A tyrosine sits in the middle of a helical site on the target, a DUF892 family protein from an unclassified Azospirillum, with leucines close by and charged residues around the rim.

The target sequence, which may be a single domain, is: MTELEYLNRHHEVTETYIGLARLRLQEGLPGEAGRLLDHCCQKLNELREERMGPELTAKAKAAGLIA

The starting binder is an antibody Fv: VH: EVQLVESGGGLVQPGGSLRLSCAASGYTSEYNYDHWVRQAPGKGLEWIGGIYAFAGVTIFSPKFKGRFTISADTSKNTAYLQMNSLRAEDTAVYYCARTVGRTPFNYWGQGTLVTVSS VL: DIQMTQSPSSLSASVGDRVTITCRASSSVIDVYLHWYQQKPGKAPKLLIYSASNLQSGVPSRFSGSRSGTDFTLTISSLQPEDFATYYCQQLSSYNFLTTFGQGTKVEIK

In silico complex, binder last:
């Protein structure tokens, strides 16, 4: 994965799900907002692991730097 | 590249209902934001609302909340506009458009004419 | 809610004329994205300018856009026969998922 690819995907995930969660909060739907934010976090974790690859991910987990 | 084809327009009586379809082909993203825009004869463009199909979130212009609903079927790459309790002022060409998130409207369908005759 | 007031509603011009169309936002919103579209009869709108001043690929360089505060301007430096059309601005808020179009400006042959 190239740096430009990573930055574009990171922007798409955060802009979409943070924006939609804020909209749901404005509508008085905090449960739905929470679900969207949980999904955002899941997508960001997947993206980080894709960029790092399996070896760096395993090292970072063993070092307690990520979950 | 994305191609969009609207269908389902036609002649309908006041008080009637109609469902429009926007079938998409080509590039697909989970961040697709599908929009409905209408244009009454001789009038300007009017945004109705849109849907993030994969997130399951629909957004409406405040003017259109109530009689219209927007839905999608991701397996068919198709968005829908359900129009109920139609009135003469709903006579317009209905366009669909697709963006990726909040980007400019670069992909439009050809439009489908809805005529509500009294 | 951001309202866009587009002016003029119509204008008559000759081939070769400089044409200027304005959209004004109702409030000083810092993060408003504004786009310009051209529409010919019986056709869907076509994107000309995005984010106030960026020329879309394949659009002639006689089209340009600018911003001063809450005022946004589309300029056609030398009007061509194919430019007789209706032009729309569109605002897109960075804070929500709502969008609005201006009322349109019809450019007619004089």
């Amino acid at each position: 994965m190239t740096e430009l690819e990573y930055l574009n995907r990171h922007h798409e995930v955060t802009e979409t799900y943070i924006g939609l969660a804020r909209l749901r909060l404005q509508e008085g739907l905090p449960g739905e907002a929470g679900r969207l934010l949980d999904h955002c976090c899941q997508k960001l974790n997947e993206l980080r692991e894709e960029r790092m690859g399996p070896e760096l991910t395993a090292k970072a987990k063993a070092a307690g730097l990520i979950a | 590249e994305v191609q969009l084809v609207e269908s389902g327009g036609g002649l309908v009586q006041p008080g009637g209902s109609l469902r429009l379809s926007c079938a998409a082909s080509g590039y697909t993203s989970e961040y697709n934001y599908d929009h409905w825009v209408r244009q009454a004869p001789g009038k300007g463009l009017e945004w109705i609302g849109g849907i993030y199909a994969f997130a399951g979130v629909t957004i409406f212009s405040p003017k259109f909340k109530g009689r219209f609903t927007i839905s999608a079927d991701t397996s068919k790459n198709t968005a829908y506009l359900q129009m109920n309790s139609l009135r003469a002022e709903d006579t317009a060409v209905y366009y669909c458009a697709r963006t990726v998130g909040r980007t400019p409207f670069n992909y439009w369908g050809q439009g489908t004419l809805v005529t509500v005759s009294s | 809610d951001i309202q866009m007031t587009q002016s003029p509603s119509s204008l008559s011009a000759s081939v070769g004329d400089r044409v200027t169309i304005t959209c004004r936002a109702s409030s000083s919103v810092i993060d408003v994205y504004l786009h310009w579209y051209q529409q010919k009869p019986g056709k869907a709108p076509k994107l000309l300018i995005y984010s106030a001043s960026n020329l879309q690929s394949g659009v002639p360089s006689r089209f340009s856009g600018s911003r001063s505060g809450t005022d946004f301007t589309l300029t056609i430096s030398s009007l061509q026969p194919e430019d007789f059309a209706t032009y729309y601005c569109q605002q897109l808020s960075s804070y929500n998922f709502l969008t609005t179009f201006g009322q349109g400006t019809k450019v007619e042959i004089k």

All structures and binding outcomes here come from computation, and none has been measured. Numbering runs sequentially along each chain, not by an antibody scheme. Binder residues are marked heavy or light.

At the start, heavy Tyr31 and Ala55 rest on that target tyrosine, Tyr17, while heavy Tyr52, heavy Val57 and light Phe97 gather around target Leu20. Heavy Glu30 and Arg102 form salt bridges with target Lys43 and Glu15, respectively. Each design is made from the running best and compared with it.

The first design is heavy Y52G+T58L, in CDR-H2. Heavy Tyr52 lies against target Thr16 and Leu20, while heavy Thr58 grazes target Arg24. Should the binder carry this pair, its affinity is predicted to fall. No reliable pose emerges, so the new contacts are unknown. Losing the aromatic ring is a plausible cost, though the two changes cannot be separated.

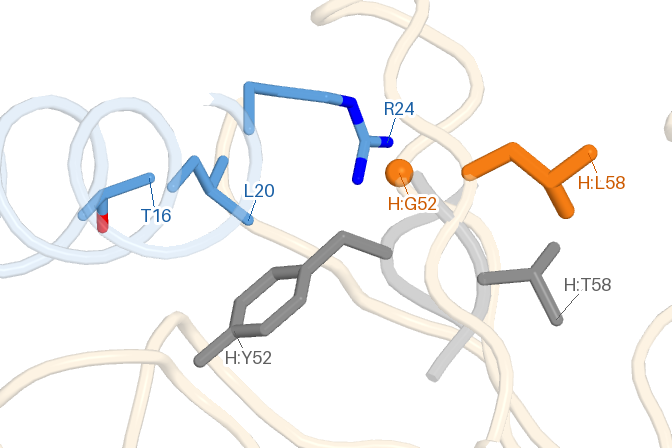
Heavy Y52G+T58L, with old side chains in gray, new ones in orange, and target Thr16, Leu20 and Arg24 in blue. Each close-up shows one of several predicted models, with close polar atoms joined by dashes; the description keeps to bonds found in a majority of the models.

Heavy E30Y replaces the CDR-H1 glutamate that pairs with target Lys43. With E30Y, the binder may well bind much as before, the prediction suggests. The tyrosine meets target Leu47 and light Tyr95 settles against target Arg22, but heavy Tyr31 leaves target Thr16 and Tyr17, and heavy Ile59 leaves target Leu23. Gains and losses probably cancel, and the change is not kept.

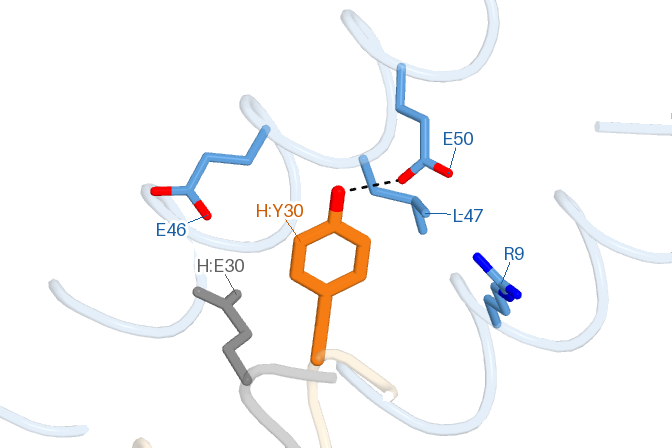
Heavy E30Y near target Arg9, Glu46, Leu47 and Glu50, with the old binder laid onto the new pose.

Light Y95S shrinks a CDR-L3 tyrosine that only brushes target Arg22. Compared with the running best, its predicted binding is judged about equivalent. Serine brushes the same arginine, suggesting that the ring contributes little here. The starting binder remains the running best.

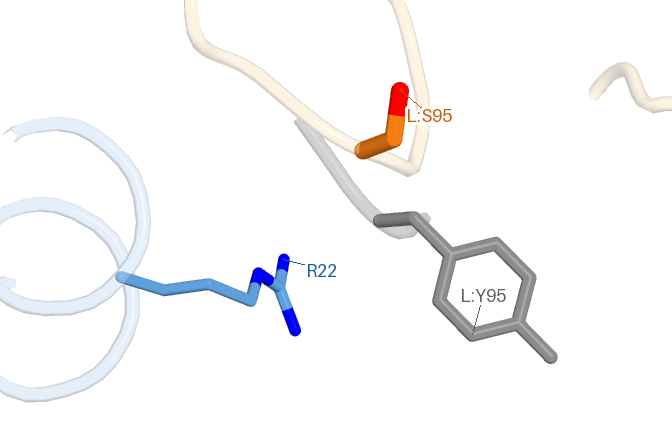
Light Y95S beside target Arg22.

Heavy A55V enlarges the CDR-H2 alanine resting on target Tyr17. If I had to sum up its predicted effect in a word, it'd be better. Valine keeps that contact and also reaches target Leu20, so its extra methyl groups probably fill spare hydrophobic space. Elsewhere, light Tyr95 gains packing against target Arg22, and heavy Ile59 loses target Leu23. A55V is carried forward.

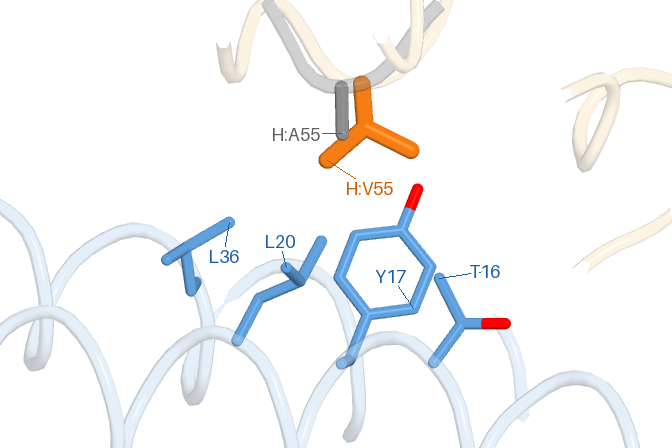
Heavy A55V among target Thr16, Tyr17, Leu20 and Leu36.

Heavy Y31V + light Y33R alters both chains. Heavy Tyr31 covers target Glu12, Val13, Thr16 and Tyr17, whereas light Tyr33, in CDR-L1, has no stable partner on the target. Should the binder carry both changes, its affinity is expected to rise. The valine retains the tyrosine's contacts except target Val13, and the arginine forms a salt bridge with target Glu15.

Heavy Glu30 also switches its salt bridge from target Lys43 to Arg9, touches target Val13 and gains a backbone hydrogen bond with target Tyr17, while heavy Val55 loses target Leu20. A better-seated loop, the new charge pair or both could be responsible. Both changes enter the running best.

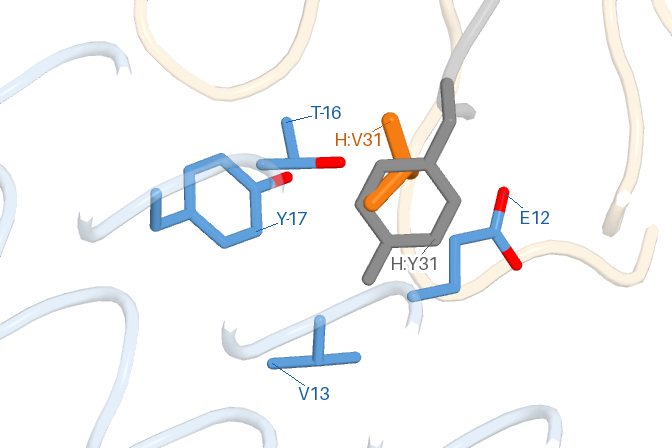
Heavy Y31V against target Glu12, Val13, Thr16 and Tyr17.

Heavy V57F puts a ring where a CDR-H2 valine touches target Leu20 and Arg24. With V57F, the modelled binder may well hold the target about as before. Phenylalanine keeps those contacts and adds target Leu23 and Leu36. The contacts do not explain why this wider reach brings no gain, and valine stays.

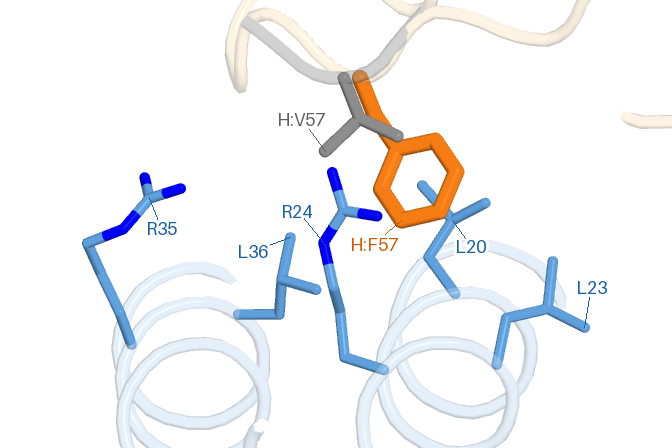
Heavy V57F with target Leu20, Leu23, Arg24, Arg35 and Leu36.

Heavy Y52W enlarges the aromatic residue lying on target Thr16 and Leu20. Set against the running best, its computed binding is judged worse. Tryptophan touches the same residues, so the contacts offer no clear cause. Since the glycine-containing design also fell back, this spot may suit a ring of tyrosine's size.

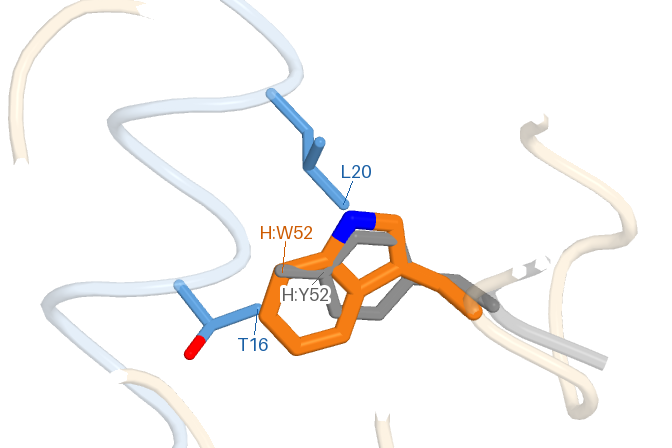
Heavy Y52W against target Thr16 and Leu20.

Next comes heavy E30F+G101H. Heavy Glu30 pairs with target Arg9 and touches target Val13 and Lys43, though it lies near the like charge of target Glu50. Heavy Gly101, in CDR-H3, skims target Glu12. In a word, the prediction is worse.

Phenylalanine adds target Leu47, while histidine nestles against target Glu12, Glu15 and Thr16, hydrogen bonding to Glu15 and Thr16. However, the salt bridge to target Arg9 disappears, and heavy Val31 loses target Tyr17. Those losses may outweigh the additions, though neither change can be blamed alone.

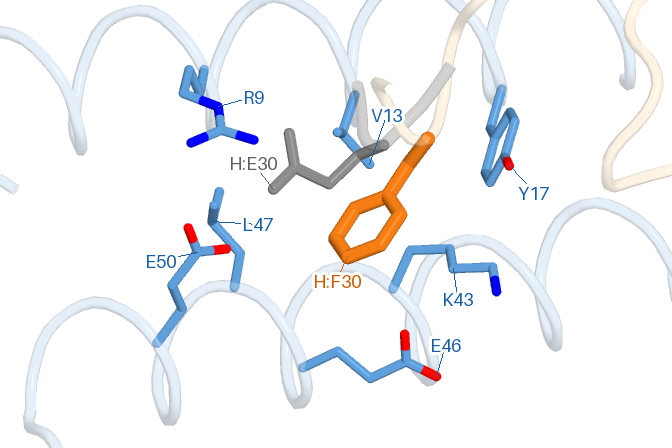
Heavy E30F amid target Arg9, Val13, Tyr17, Lys43, Leu47 and Glu50.

Heavy S29G+F54W changes two peripheral residues: heavy Ser29 in CDR-H1 grazes target Glu12, and heavy Phe54 in CDR-H2 grazes target Tyr17 and His39. Should the binder carry this pair, its computed affinity will fall. Tryptophan leans on target Lys43, and glycine makes no lasting contact. A looser loop or an oversized ring could be the cause.

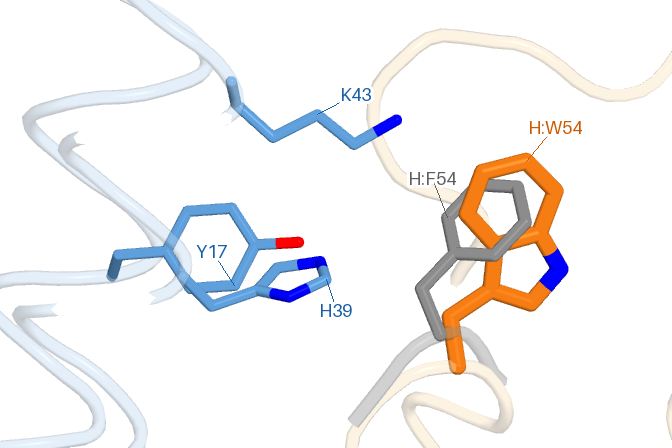
Heavy F54W near target Tyr17, His39 and Lys43.

Heavy S29A removes only the hydroxyl of that serine beside target Glu12. With S29A, the binder is predicted to bind less avidly. Alanine has no steady contact, and heavy Glu30 loses its backbone hydrogen bond with target Tyr17, although light Tyr95 gains a hydrogen bond to target Gln26. The serine hydroxyl may help position CDR-H1, which would also fit the preceding glycine design.

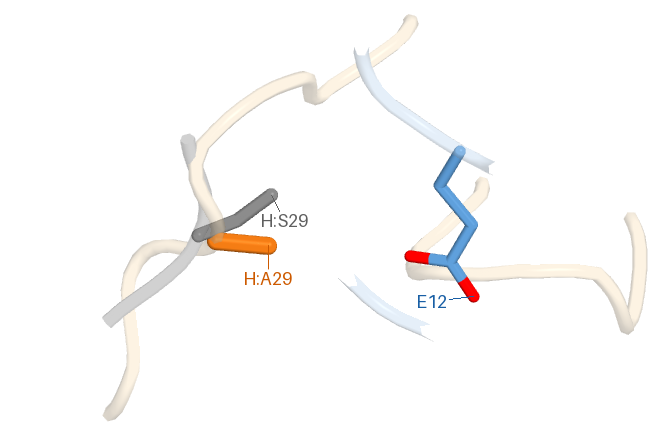
Heavy S29A beside target Glu12.

Heavy R102K keeps the positive charge of a CDR-H3 arginine that, in the running best, rests against target Asn8. Weighed against that binder, the variant's predicted binding is judged better. Lysine itself makes no consistent contact, but heavy Ser29 now hydrogen bonds to target Glu12. The benefit may be indirect, with the slimmer side chain letting neighboring loops settle. R102K is carried forward.

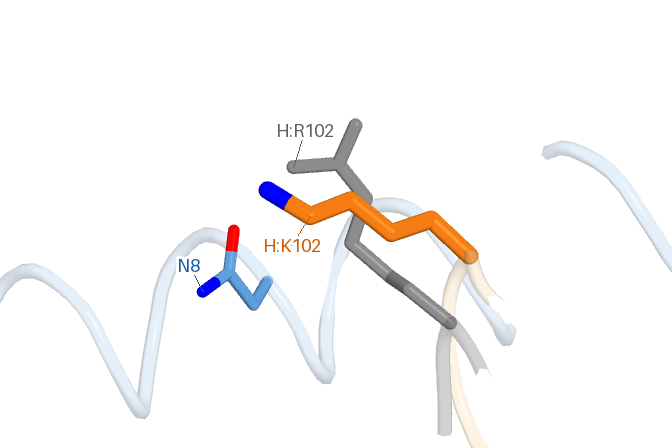
Heavy R102K near target Asn8.

Heavy K102F swaps that unengaged lysine for an uncharged ring. If I had to give the predicted result one word, it'd be worse. Phenylalanine lies against target Glu15 and heavy Val31 gains target Val13, but heavy Ser29 and the heavy Gly101 backbone lose their hydrogen bonds to target Glu12. A hydrophobic ring probably suits this acidic patch less well than lysine does.

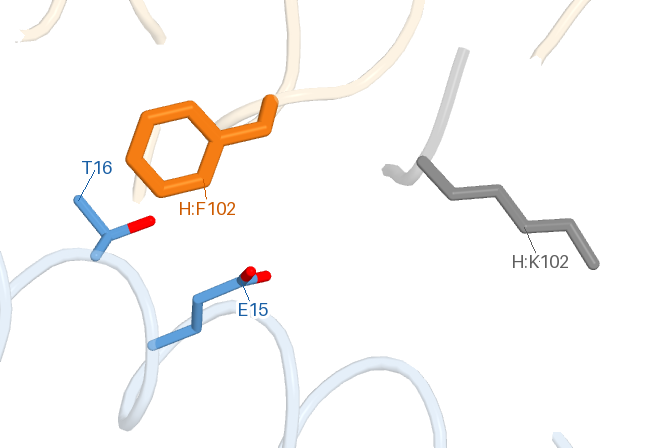
Heavy K102F near target Glu15 and Thr16, with the old binder laid onto the new pose.

Light V32R adds a charge at a CDR-L1 position with no regular target contact. Should the binder carry V32R, its affinity is expected to hold roughly steady. Arginine finds no partner either, presumably because it lies too far away, and the change is not kept.

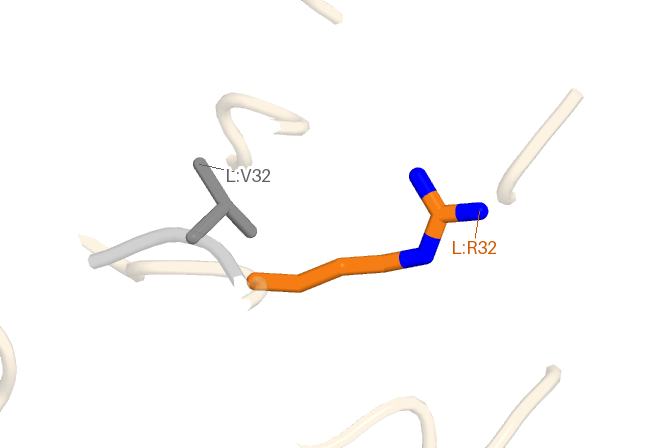
Light V32R, with no target residue close enough to be drawn.

Heavy F54E + light V32R combines that same change with replacing a phenylalanine that skirts target Tyr17, His39 and Lys43. With both, the binder may well bind less avidly, according to the prediction. The glutamate touches target His39 and forms a salt bridge with target Lys43, while light Arg32 remains unengaged. Despite extra packing elsewhere, the hydrogen bonds from heavy Ser29 to target Glu12 and from the heavy Glu30 backbone to target Tyr17 are lost. Since V32R alone is about neutral, F54E is the likely cause, perhaps by shifting CDR-H1.

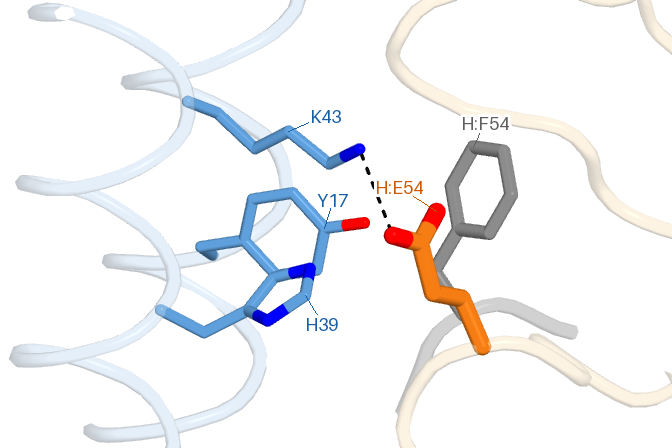
Heavy F54E with target Tyr17, His39 and Lys43.

Heavy V31L lengthens the valine seated on target Glu12, Thr16 and Tyr17. Compared with the running best, its predicted binding is judged far worse. Leucine adds target Val13, but heavy Ser29 loses its hydrogen bond to target Glu12, and heavy Glu30 trades its salt bridge with target Arg9 for one with Lys43. That pairing also occurs with the original heavy Tyr31, suggesting that larger side chains here displace the loop.

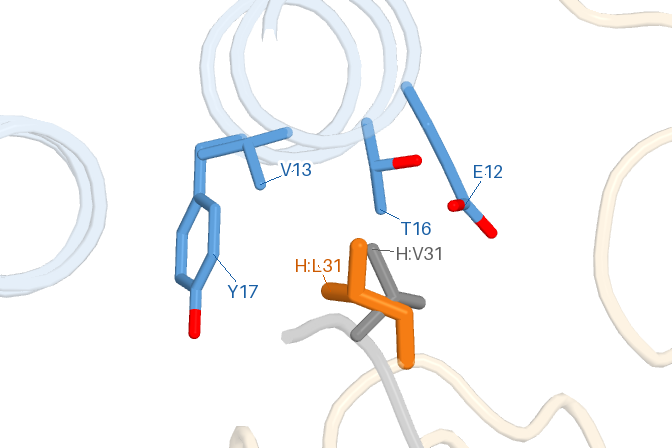
Heavy V31L against target Glu12, Val13, Thr16 and Tyr17.

The best design overall carries heavy Y31V+A55V+R102K and light Y33R. It is predicted to bind far better than the start, with moderate confidence in the modelled interface.

Its sequence is: VH: EVQLVESGGGLVQPGGSLRLSCAASGYTSEVNYDHWVRQAPGKGLEWIGGIYAFVGVTIFSPKFKGRFTISADTSKNTAYLQMNSLRAEDTAVYYCARTVGKTPFNYWGQGTLVTVSS VL: DIQMTQSPSSLSASVGDRVTITCRASSSVIDVRLHWYQQKPGKAPKLLIYSASNLQSGVPSRFSGSRSGTDFTLTISSLQPEDFATYYCQQLSSYNFLTTFGQGTKVEIK

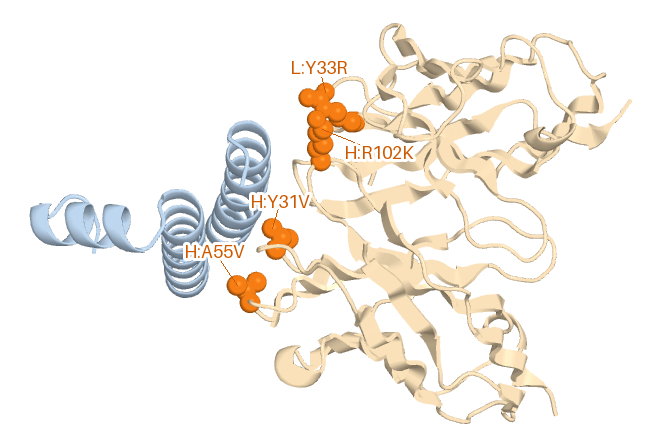
The whole final complex, with the target in pale blue, the binder in pale orange and side chains that differ from the start as orange spheres.

Against this target, the predictions favor a closely seated CDR-H1. That means serine at heavy 29 to hydrogen bond with target Glu12, glutamate at heavy 30 to pair with target Arg9, and a compact valine at heavy 31 against target Thr16 and Tyr17. Heavy Tyr27 and the heavy Gly101 backbone add hydrogen bonds to target Arg9 and Glu12, respectively.

On the hydrophobic part of the site, they favor valine at heavy 55 against target Tyr17, Leu36 and His39, and tyrosine at heavy 52 over target Thr16 and Leu20. Light Phe97, never varied, covers target Gly19, Leu20 and Leu23, while light Ser94 and Tyr95 make backbone hydrogen bonds with target Arg22. Lysine is preferred at heavy 102. Arginine at light 33 may help, but it is never tested alone, and its salt bridge is not among the final contacts.

The predictions argue against leucine at heavy 31, tryptophan at heavy 52, phenylalanine at heavy 102, losing the hydroxyl at heavy 29 and, probably, an acid at heavy 54. Above all, they disfavor gaining new contacts at the expense of the binder's polar links to target Arg9, Glu12 and Tyr17.